User: The target is the Eubacteriales sporulation protein YqfC: MTELLYEIQMHTLIGIKYGSMYAKILDDEVKGIMNLMKQSTSFYGKINKNGDCEIQGQIISLTKTIPYQAIGKIKKETVELDMHTNQGEFHIAGKGTQNEKILQLYC

The starting minibinder is: NEEIEEEIERLKELLRALKMTITFLARNPGFDWKKFAIAIDMLFGDYDDPDDEIVKLLIKLDKAKDEKEFIKLIEKLIKEVSKRLEEKKKKAQ

This is the structural model for those sequences.
Amino acid sequence: MTELLYEIQMHTLIGIKYGSMYAKILDDEVKGIMNLMKQSTSFYGKINKNGDCEIQGQIISLTKTIPYQAIGKIKKETVELDMHTNQGEFHIAGKGTQNEKILQLYC
Amino acid sequence: NEEIEEEIERLKELLRALKMTITFLARNPGFDWKKFAIAIDMLFGDYDDPDDEIVKLLIKLDKAKDEKEFIKLIEKLIKEVSKRLEEKKKKAQ
């Protein structure tokens, strides 16, 4: 079982939202939590030995809760996800961290 | 102080994003304006006070039925954010 923590950026058409992400990997399964826009949301999916993943979850914003499917890579030092929704596509980029303040958000 | 300067930078980012939306739609007829609606909703995602004029405008923006109404509401958001930015700049002097 591997536990990973990231500082993340979600890229939209007109700007970036900053947040964090926690992932737990066991065998070919990944699940975790993203913190974006003052909201904590879970995700789950499949991952291979190279970190290639397909996950699903939801984005919660002021007016909307939007389900997504995302494809990308979750690795020890980086995360890259292309999120697909019925209202648009967003890119998540992140760097691994051991920051205790961020870790406390997920304990 | 640092809190005022951070709010100024946040308002500048929001204002830039709103202006980019107007400019892009003017330059790209036929682009799906609804893709900007979700992006704006996310960028303003930290606003959660139902009595805040910005929140009231964001709720109306989510319900816009066509591009003309959408752009009109974006212009109202630009006016409100610009007003707040100028007020914060005066306090920082």

How does it sit?

Reply: Mainly through its second helix. Binder Ile38 and Met42 pack against target Phe90, Ala39 and Leu43 against target Ile14, and Asp41 hydrogen-bonds to target Ser61 and Thr63. All structures and binding outcomes here come from computation, not measurement.

User: Taking this as the baseline, consider valine in place of Ile38, histidine in place of Ala39, asparagine in place of Tyr47 and glutamate in place of Asp62. The originals touch target Phe90, Ile14, Leu62 (faintly) and Lys64, respectively. Should this mutant bind worse?

Reply: Yes, far worse by prediction. No reliable binding arrangement emerges, and no single substitution can be blamed.

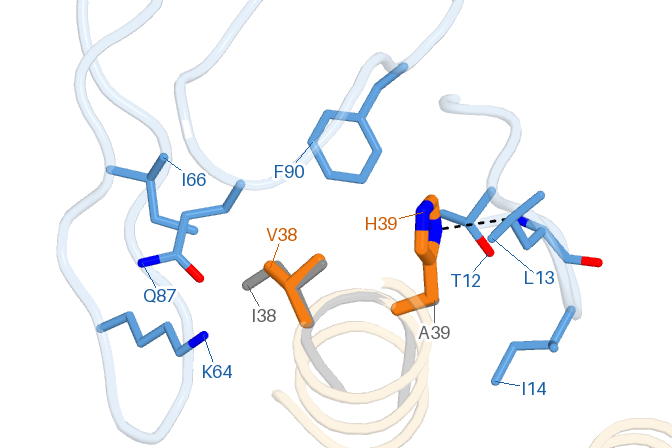
Binder positions 38 and 39 change to valine and histidine near target Ile14 and Phe90, with old side chains gray, new ones orange and target residues blue. Dashes in these pictures mark polar contacts in a single prediction; only those that persist from model to model count as bonds in the text.

User: Is tyrosine in place of Phe36, alanine in place of Gly45 and arginine in place of Val55 worth pursuing? Phe36 touches target Leu13 and Ile14, Gly45 grazes Met37, and Val55 meets Leu62.

Reply: Yes, predicted binding improves, making this the baseline. Tyr36 and Arg55 keep those partners, while Ala45 packs against target Met37, Ser61 and Leu62. Its methyl may fill a gap and steady the helix, though credit is shared.

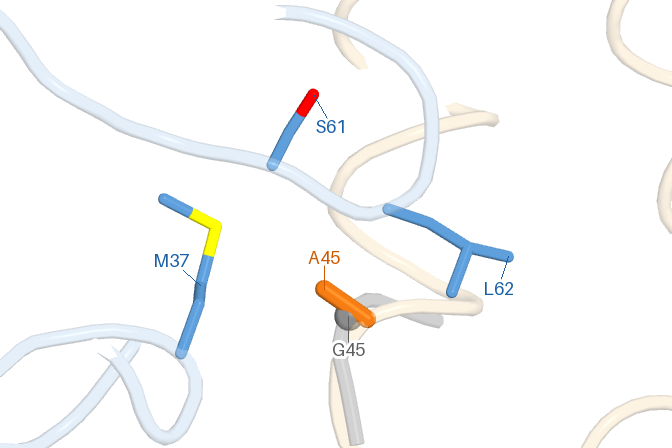
Alanine replaces Gly45 beside target Met37, Ser61 and Leu62.

User: Next come glycine in place of Ala17, histidine in place of Ala39, valine in place of Met42 and valine in place of Leu58. Both alanines border target Ile14, Met42 touches Met10, Met37 and Phe90, and Leu58 meets Leu62. Does this weaken binding?

Reply: No, it is predicted to strengthen it, and becomes the baseline. His39 reaches target Thr12, Leu13, Ile14 and Phe90 and hydrogen-bonds to Leu13's backbone, a plausible contributor. Val42 packs against target Lys17, Met37 and Phe90, and Val58 adds Thr63.

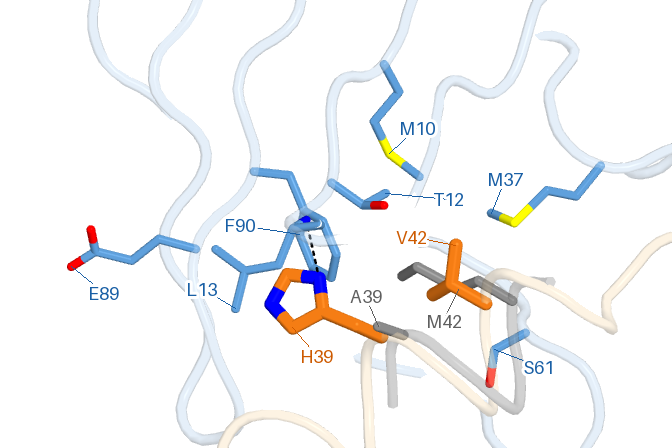
Histidine replaces Ala39 and valine replaces Met42 near target Leu13, Met37 and Phe90.

User: Is binding stronger with phenylalanine in place of Met20, tryptophan in place of Ile38 and tryptophan in place of Arg55? These currently touch target Ile14, the Ile66/Gln87/Phe90 patch and Leu62, respectively.

Reply: No, it is modelled as far weaker. Trp38 adds target Ser61 and Lys64, but binder Asp41 and position 55 lose hydrogen bonds to target Leu62. The bulk may displace the helix.

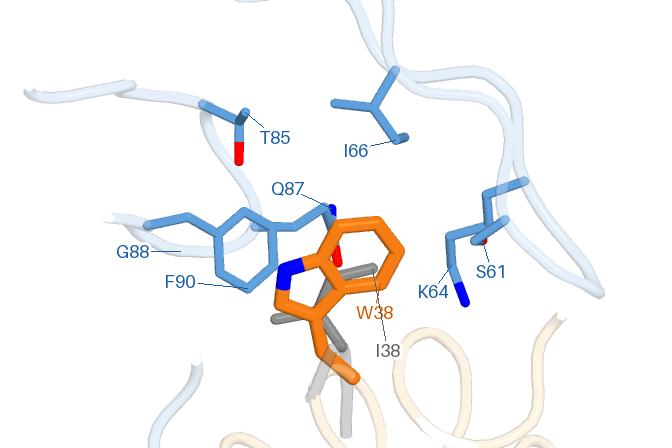
Tryptophan replaces Ile38 among target Lys64, Ile66 and Phe90.

User: Gain, loss or no change from aspartate in place of Ile38, on that same patch?

Reply: A predicted loss. Asp38 forms a salt bridge with target Lys64 but abandons Ile66 and Phe90. The charge pair apparently cannot repay the lost hydrophobic packing.

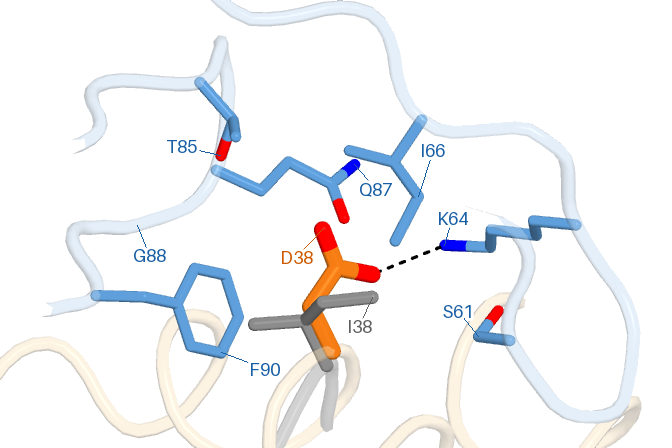
Aspartate replaces Ile38 near target Lys64, Gln87 and Phe90.

User: Take aspartate in place of Glu13, isoleucine in place of Met20, alanine in place of Thr21 and asparagine in place of Asp41. Glu13 has no steady partner, Met20 and Thr21 border target Ile14, and Asp41 grips the target's Ser61–Thr63 loop. Should binding suffer?

Reply: Yes, the prediction is worse. Asn41 retains the hydrogen bonds but packs less. A neutral amide may hold the loop's hydroxyls less firmly, though the other substitutions could matter.

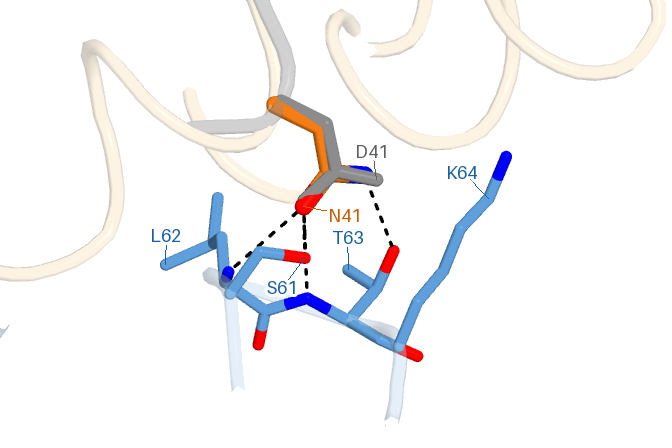
Asparagine replaces Asp41 beside target Ser61, Leu62 and Thr63.

User: Is leucine in place of His39, valine in place of Ile40 and aspartate in place of Ala45 promising? His39 bonds to target Leu13, Ile40 grazes Ile14, and Ala45 touches Met37 and Ser61.

Reply: No, predicted binding is far worse. Leu39 keeps the packing but cannot make the side-chain hydrogen bond. Asp45 pairs with target Lys17, yet sets a charge against nonpolar Met37. Either could hurt.

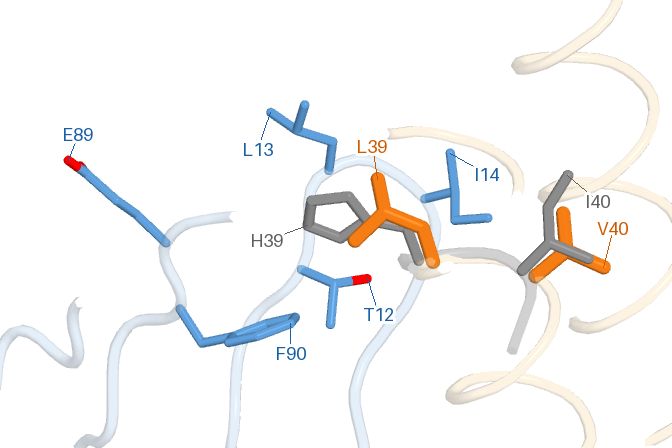
Leucine replaces His39 and valine replaces Ile40 near target Leu13 and Ile14.

User: Consider arginine in place of Asp41, methionine in place of Phe44, leucine in place of Arg55 and valine in place of Ile59. All four originals border the target's Ser61–Thr63 loop. Does this weaken binding?

Reply: Yes, sharply, in the prediction. Arg41 bonds to target Gln87 but gives up the loop's hydrogen bonds and approaches positively charged Lys64, a likely cost. Leu55 and Val59 only graze the target.

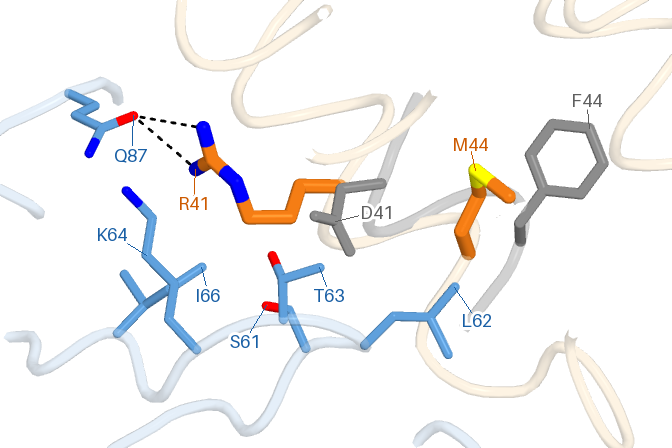
Arginine replaces Asp41 and methionine replaces Phe44 near target Leu62 and Lys64.

User: Is binding stronger with aspartate in place of His39, lysine in place of Asp41, aspartate in place of Leu43 and isoleucine in place of Arg55? His39 and Leu43 touch target Ile14, while Asp41 and Arg55 bond to Leu62.

Reply: No, it is computed to be far weaker, with no dependable docking. Placing charges against target Ile14 while reversing the charge at binder position 41 probably disrupts several anchors together.

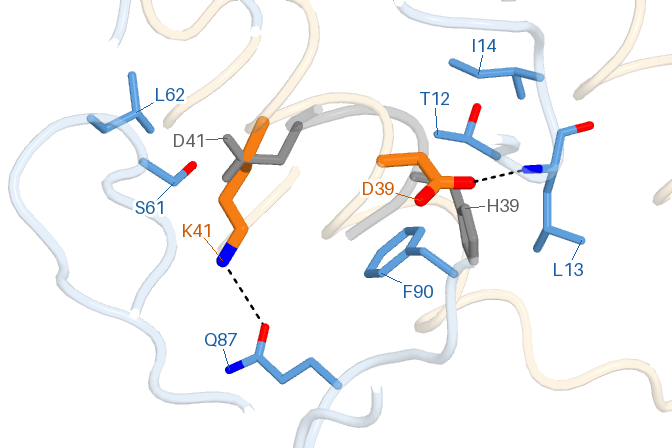
Aspartate replaces His39 and lysine replaces Asp41 near target Ile14 and Ser61.

User: Gain, loss or no change from valine in place of Ile38 alone, at target Ile66, Gln87 and Phe90?

Reply: Essentially no predicted change, so the baseline stays. Val38 loses target Ile66 but keeps Gln87 and Phe90, which seems sufficient.

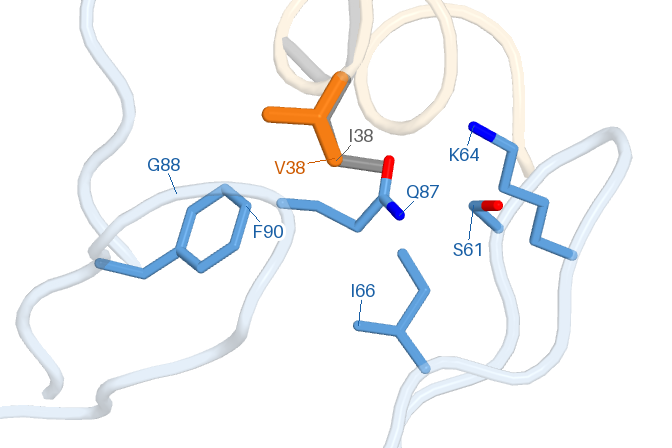
Valine replaces Ile38 near target Ile66, Gln87 and Phe90.

User: Try phenylalanine in place of Tyr36, arginine in place of Ile38, glutamate in place of Asp41 and isoleucine in place of Leu43. Tyr36 and Leu43 touch target Ile14, Ile38 meets Phe90, and Asp41 holds Ser61 and Thr63. Should this bind worse?

Reply: Yes, it is expected to. Glu41 preserves most hydrogen bonds, but Arg38 touches only target Gln87. Leaving Ile66 and Phe90 may again be costly.

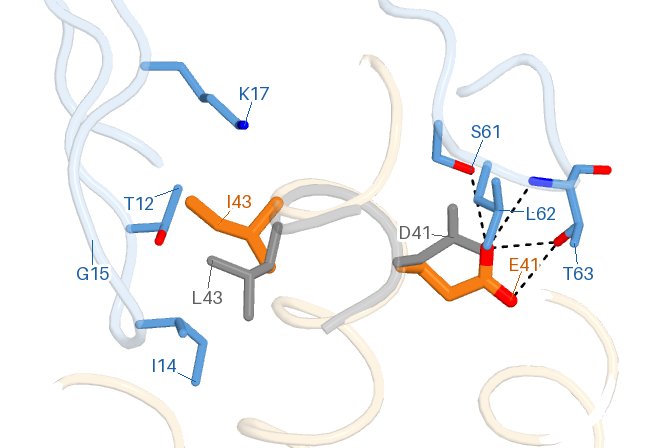
Glutamate replaces Asp41 and isoleucine replaces Leu43 near target Thr63 and Ile14.

User: Is valine in place of Leu43, glutamine in place of Phe44 and aspartate in place of Arg55 worth keeping? Leu43 touches target Ile14 and Lys17, Phe44 grazes Leu62, and Arg55 bonds to its backbone.

Reply: No, modelled binding is worse. Val43 and Asp55 lose the hydrogen bonds to target Lys17 and Leu62, and binder Ile38 leaves target Phe90, suggesting a shifted helix.

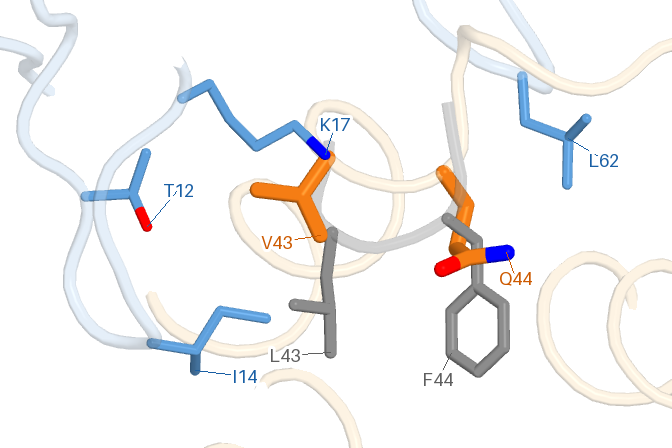
Valine replaces Leu43 and glutamine replaces Phe44 near target Ile14, Lys17 and Leu62.

User: Does isoleucine in place of Arg55, isoleucine in place of Arg84 and leucine in place of Lys91 weaken binding? Only Arg55 has a steady partner, target Leu62.

Reply: No, predicted binding looks unaffected, and the baseline stands. Ile55 merely brushes target Thr63, so arginine's hydrogen bond seems dispensable.

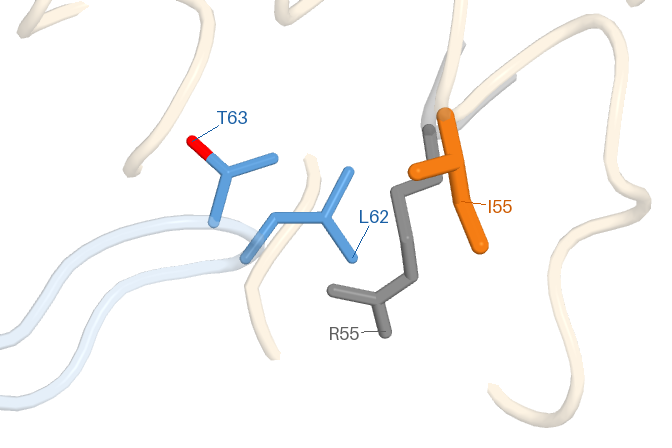
Isoleucine replaces Arg55 near target Leu62 and Thr63.

User: Is binding stronger with isoleucine in place of Leu11 and valine in place of Ile38, Ile40 and Asp48? Leu11 has no steady partner, Ile38 touches target Phe90, and the others graze Ile14 and Lys38.

Reply: No, weaker by prediction. Val38 now touches only target Gln87. Since it is tolerated alone, its companions may be pulling it off Phe90.

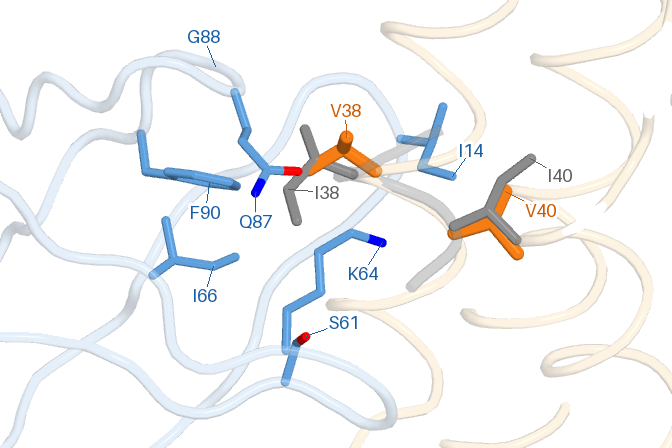
Valines replace Ile38 and Ile40 near target Gln87, Phe90 and Ile14.

User: Gain, loss or no change from tyrosine in place of Met20, which touches target Ile14?

Reply: No real change is predicted, so it is not adopted. Tyr20 keeps that contact, suggesting room for a ring.

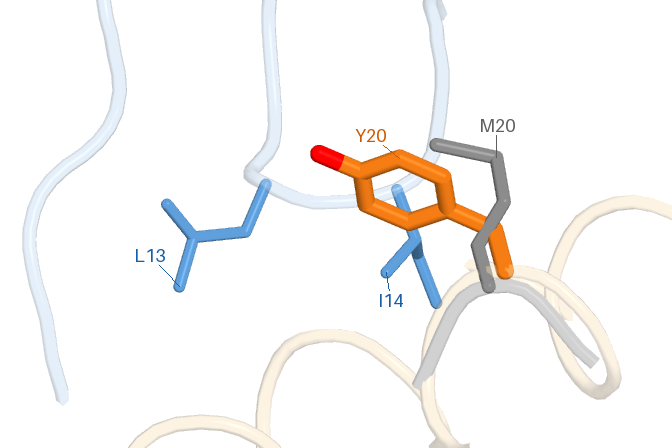
Tyrosine replaces Met20 beside target Leu13 and Ile14.

User: Take alanine in place of Phe44, arginine in place of Ala45 and glutamate in place of Asp62. The originals graze target Leu62, touch Met37 and Ser61, and pair with Lys64, respectively. Should binding fall?

Reply: Yes, it is predicted to. Arg45 bonds to the backbone of target Ile60 and Ser61, but binder Asp46 loses its hold on target Met37 and Lys38, perhaps through crowding.

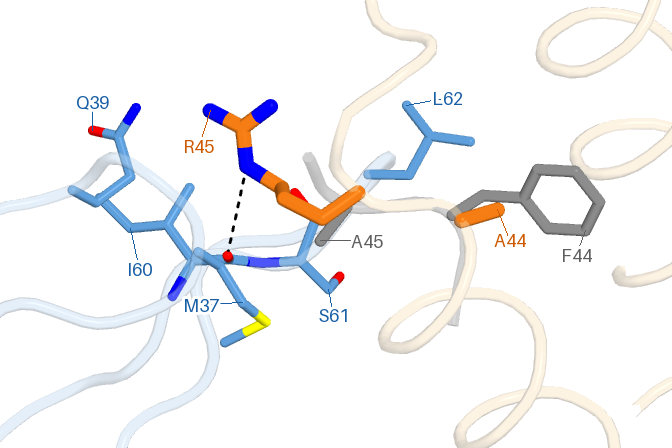
Alanine replaces Phe44 and arginine replaces Ala45 near target Met37, Ile60 and Ser61.

User: Is tyrosine in place of Val42, aspartate in place of Leu43 and valine in place of Ala45 worth pursuing? These touch target Phe90, Ile14 and Met37, respectively.

Reply: No, computed binding is far worse. Tyr42 reaches target Met10 but leaves Phe90, and Val45 leaves Met37. Asp43 pairs with target Lys17 while binder Asp46 loses that salt bridge, so bulk and competing charge are both suspects.

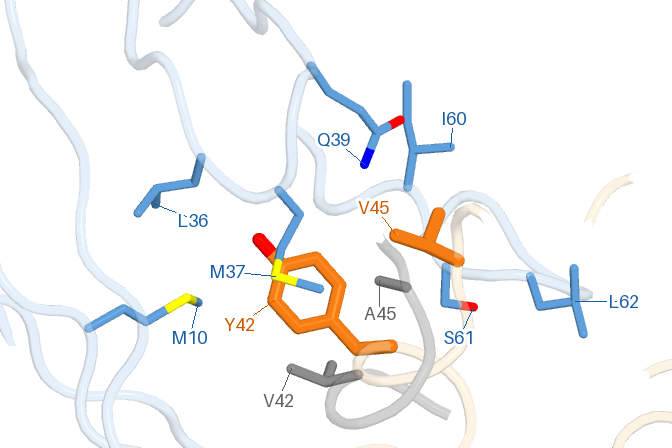
Tyrosine replaces Val42 and valine replaces Ala45 near target Met10, Met37 and Ser61.

User: Does alanine in place of Pro50, a loop residue with no steady target contact, weaken binding?

Reply: No, predicted binding strengthens, making this the baseline. Ala50 packs against target Leu62, perhaps because removing proline lets the loop settle closer.

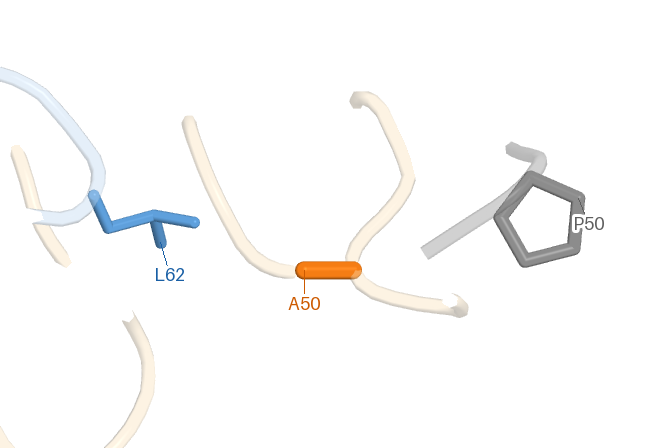
Alanine replaces Pro50 near target Leu62, with the old binder overlaid on the new pose.

User: Which design is best overall?

Reply: That mutant, predicted to bind far better than the start. It carries Gly17, Tyr36, His39, Val42, Ala45, Ala50, Arg55 and Val58: NEEIEEEIERLKELLRGLKMTITFLARNPGFDWKKYAIHIDVLFADYDDADDEIRKLVIKLDKAKDEKEFIKLIEKLIKEVSKRLEEKKKKAQ

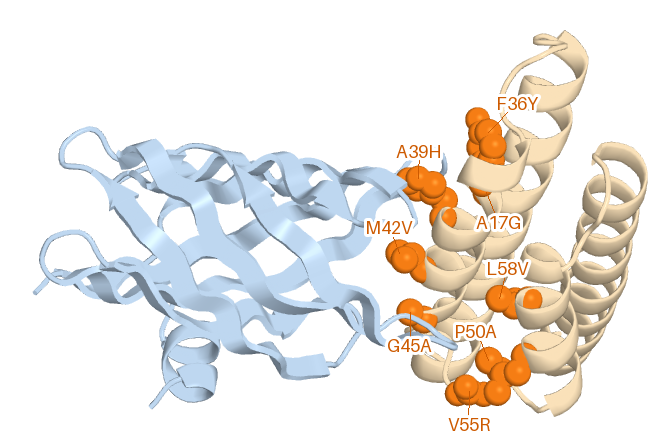
The final complex shows the target pale blue, the binder pale orange and the changed side chains as orange spheres.

User: What does this target want from a binder?

Reply: The predictions favor isoleucine or valine at binder position 38 against target Phe90, and alanine at 50 beside target Leu62. With less certainty, because these positions change in groups, they favor His39 bonding to target Leu13, Asp41 gripping target Ser61 and Thr63, compact Val42 and Ala45 against target Met37, and Leu43 on target Ile14. Binder Asp46 pairs with target Lys17, while positions 20 and 55 allow some variety. The predictions argue against charge or bulk at 38, 42 and 45, positive charge at 41, and trading hydrophobic packing for a salt bridge.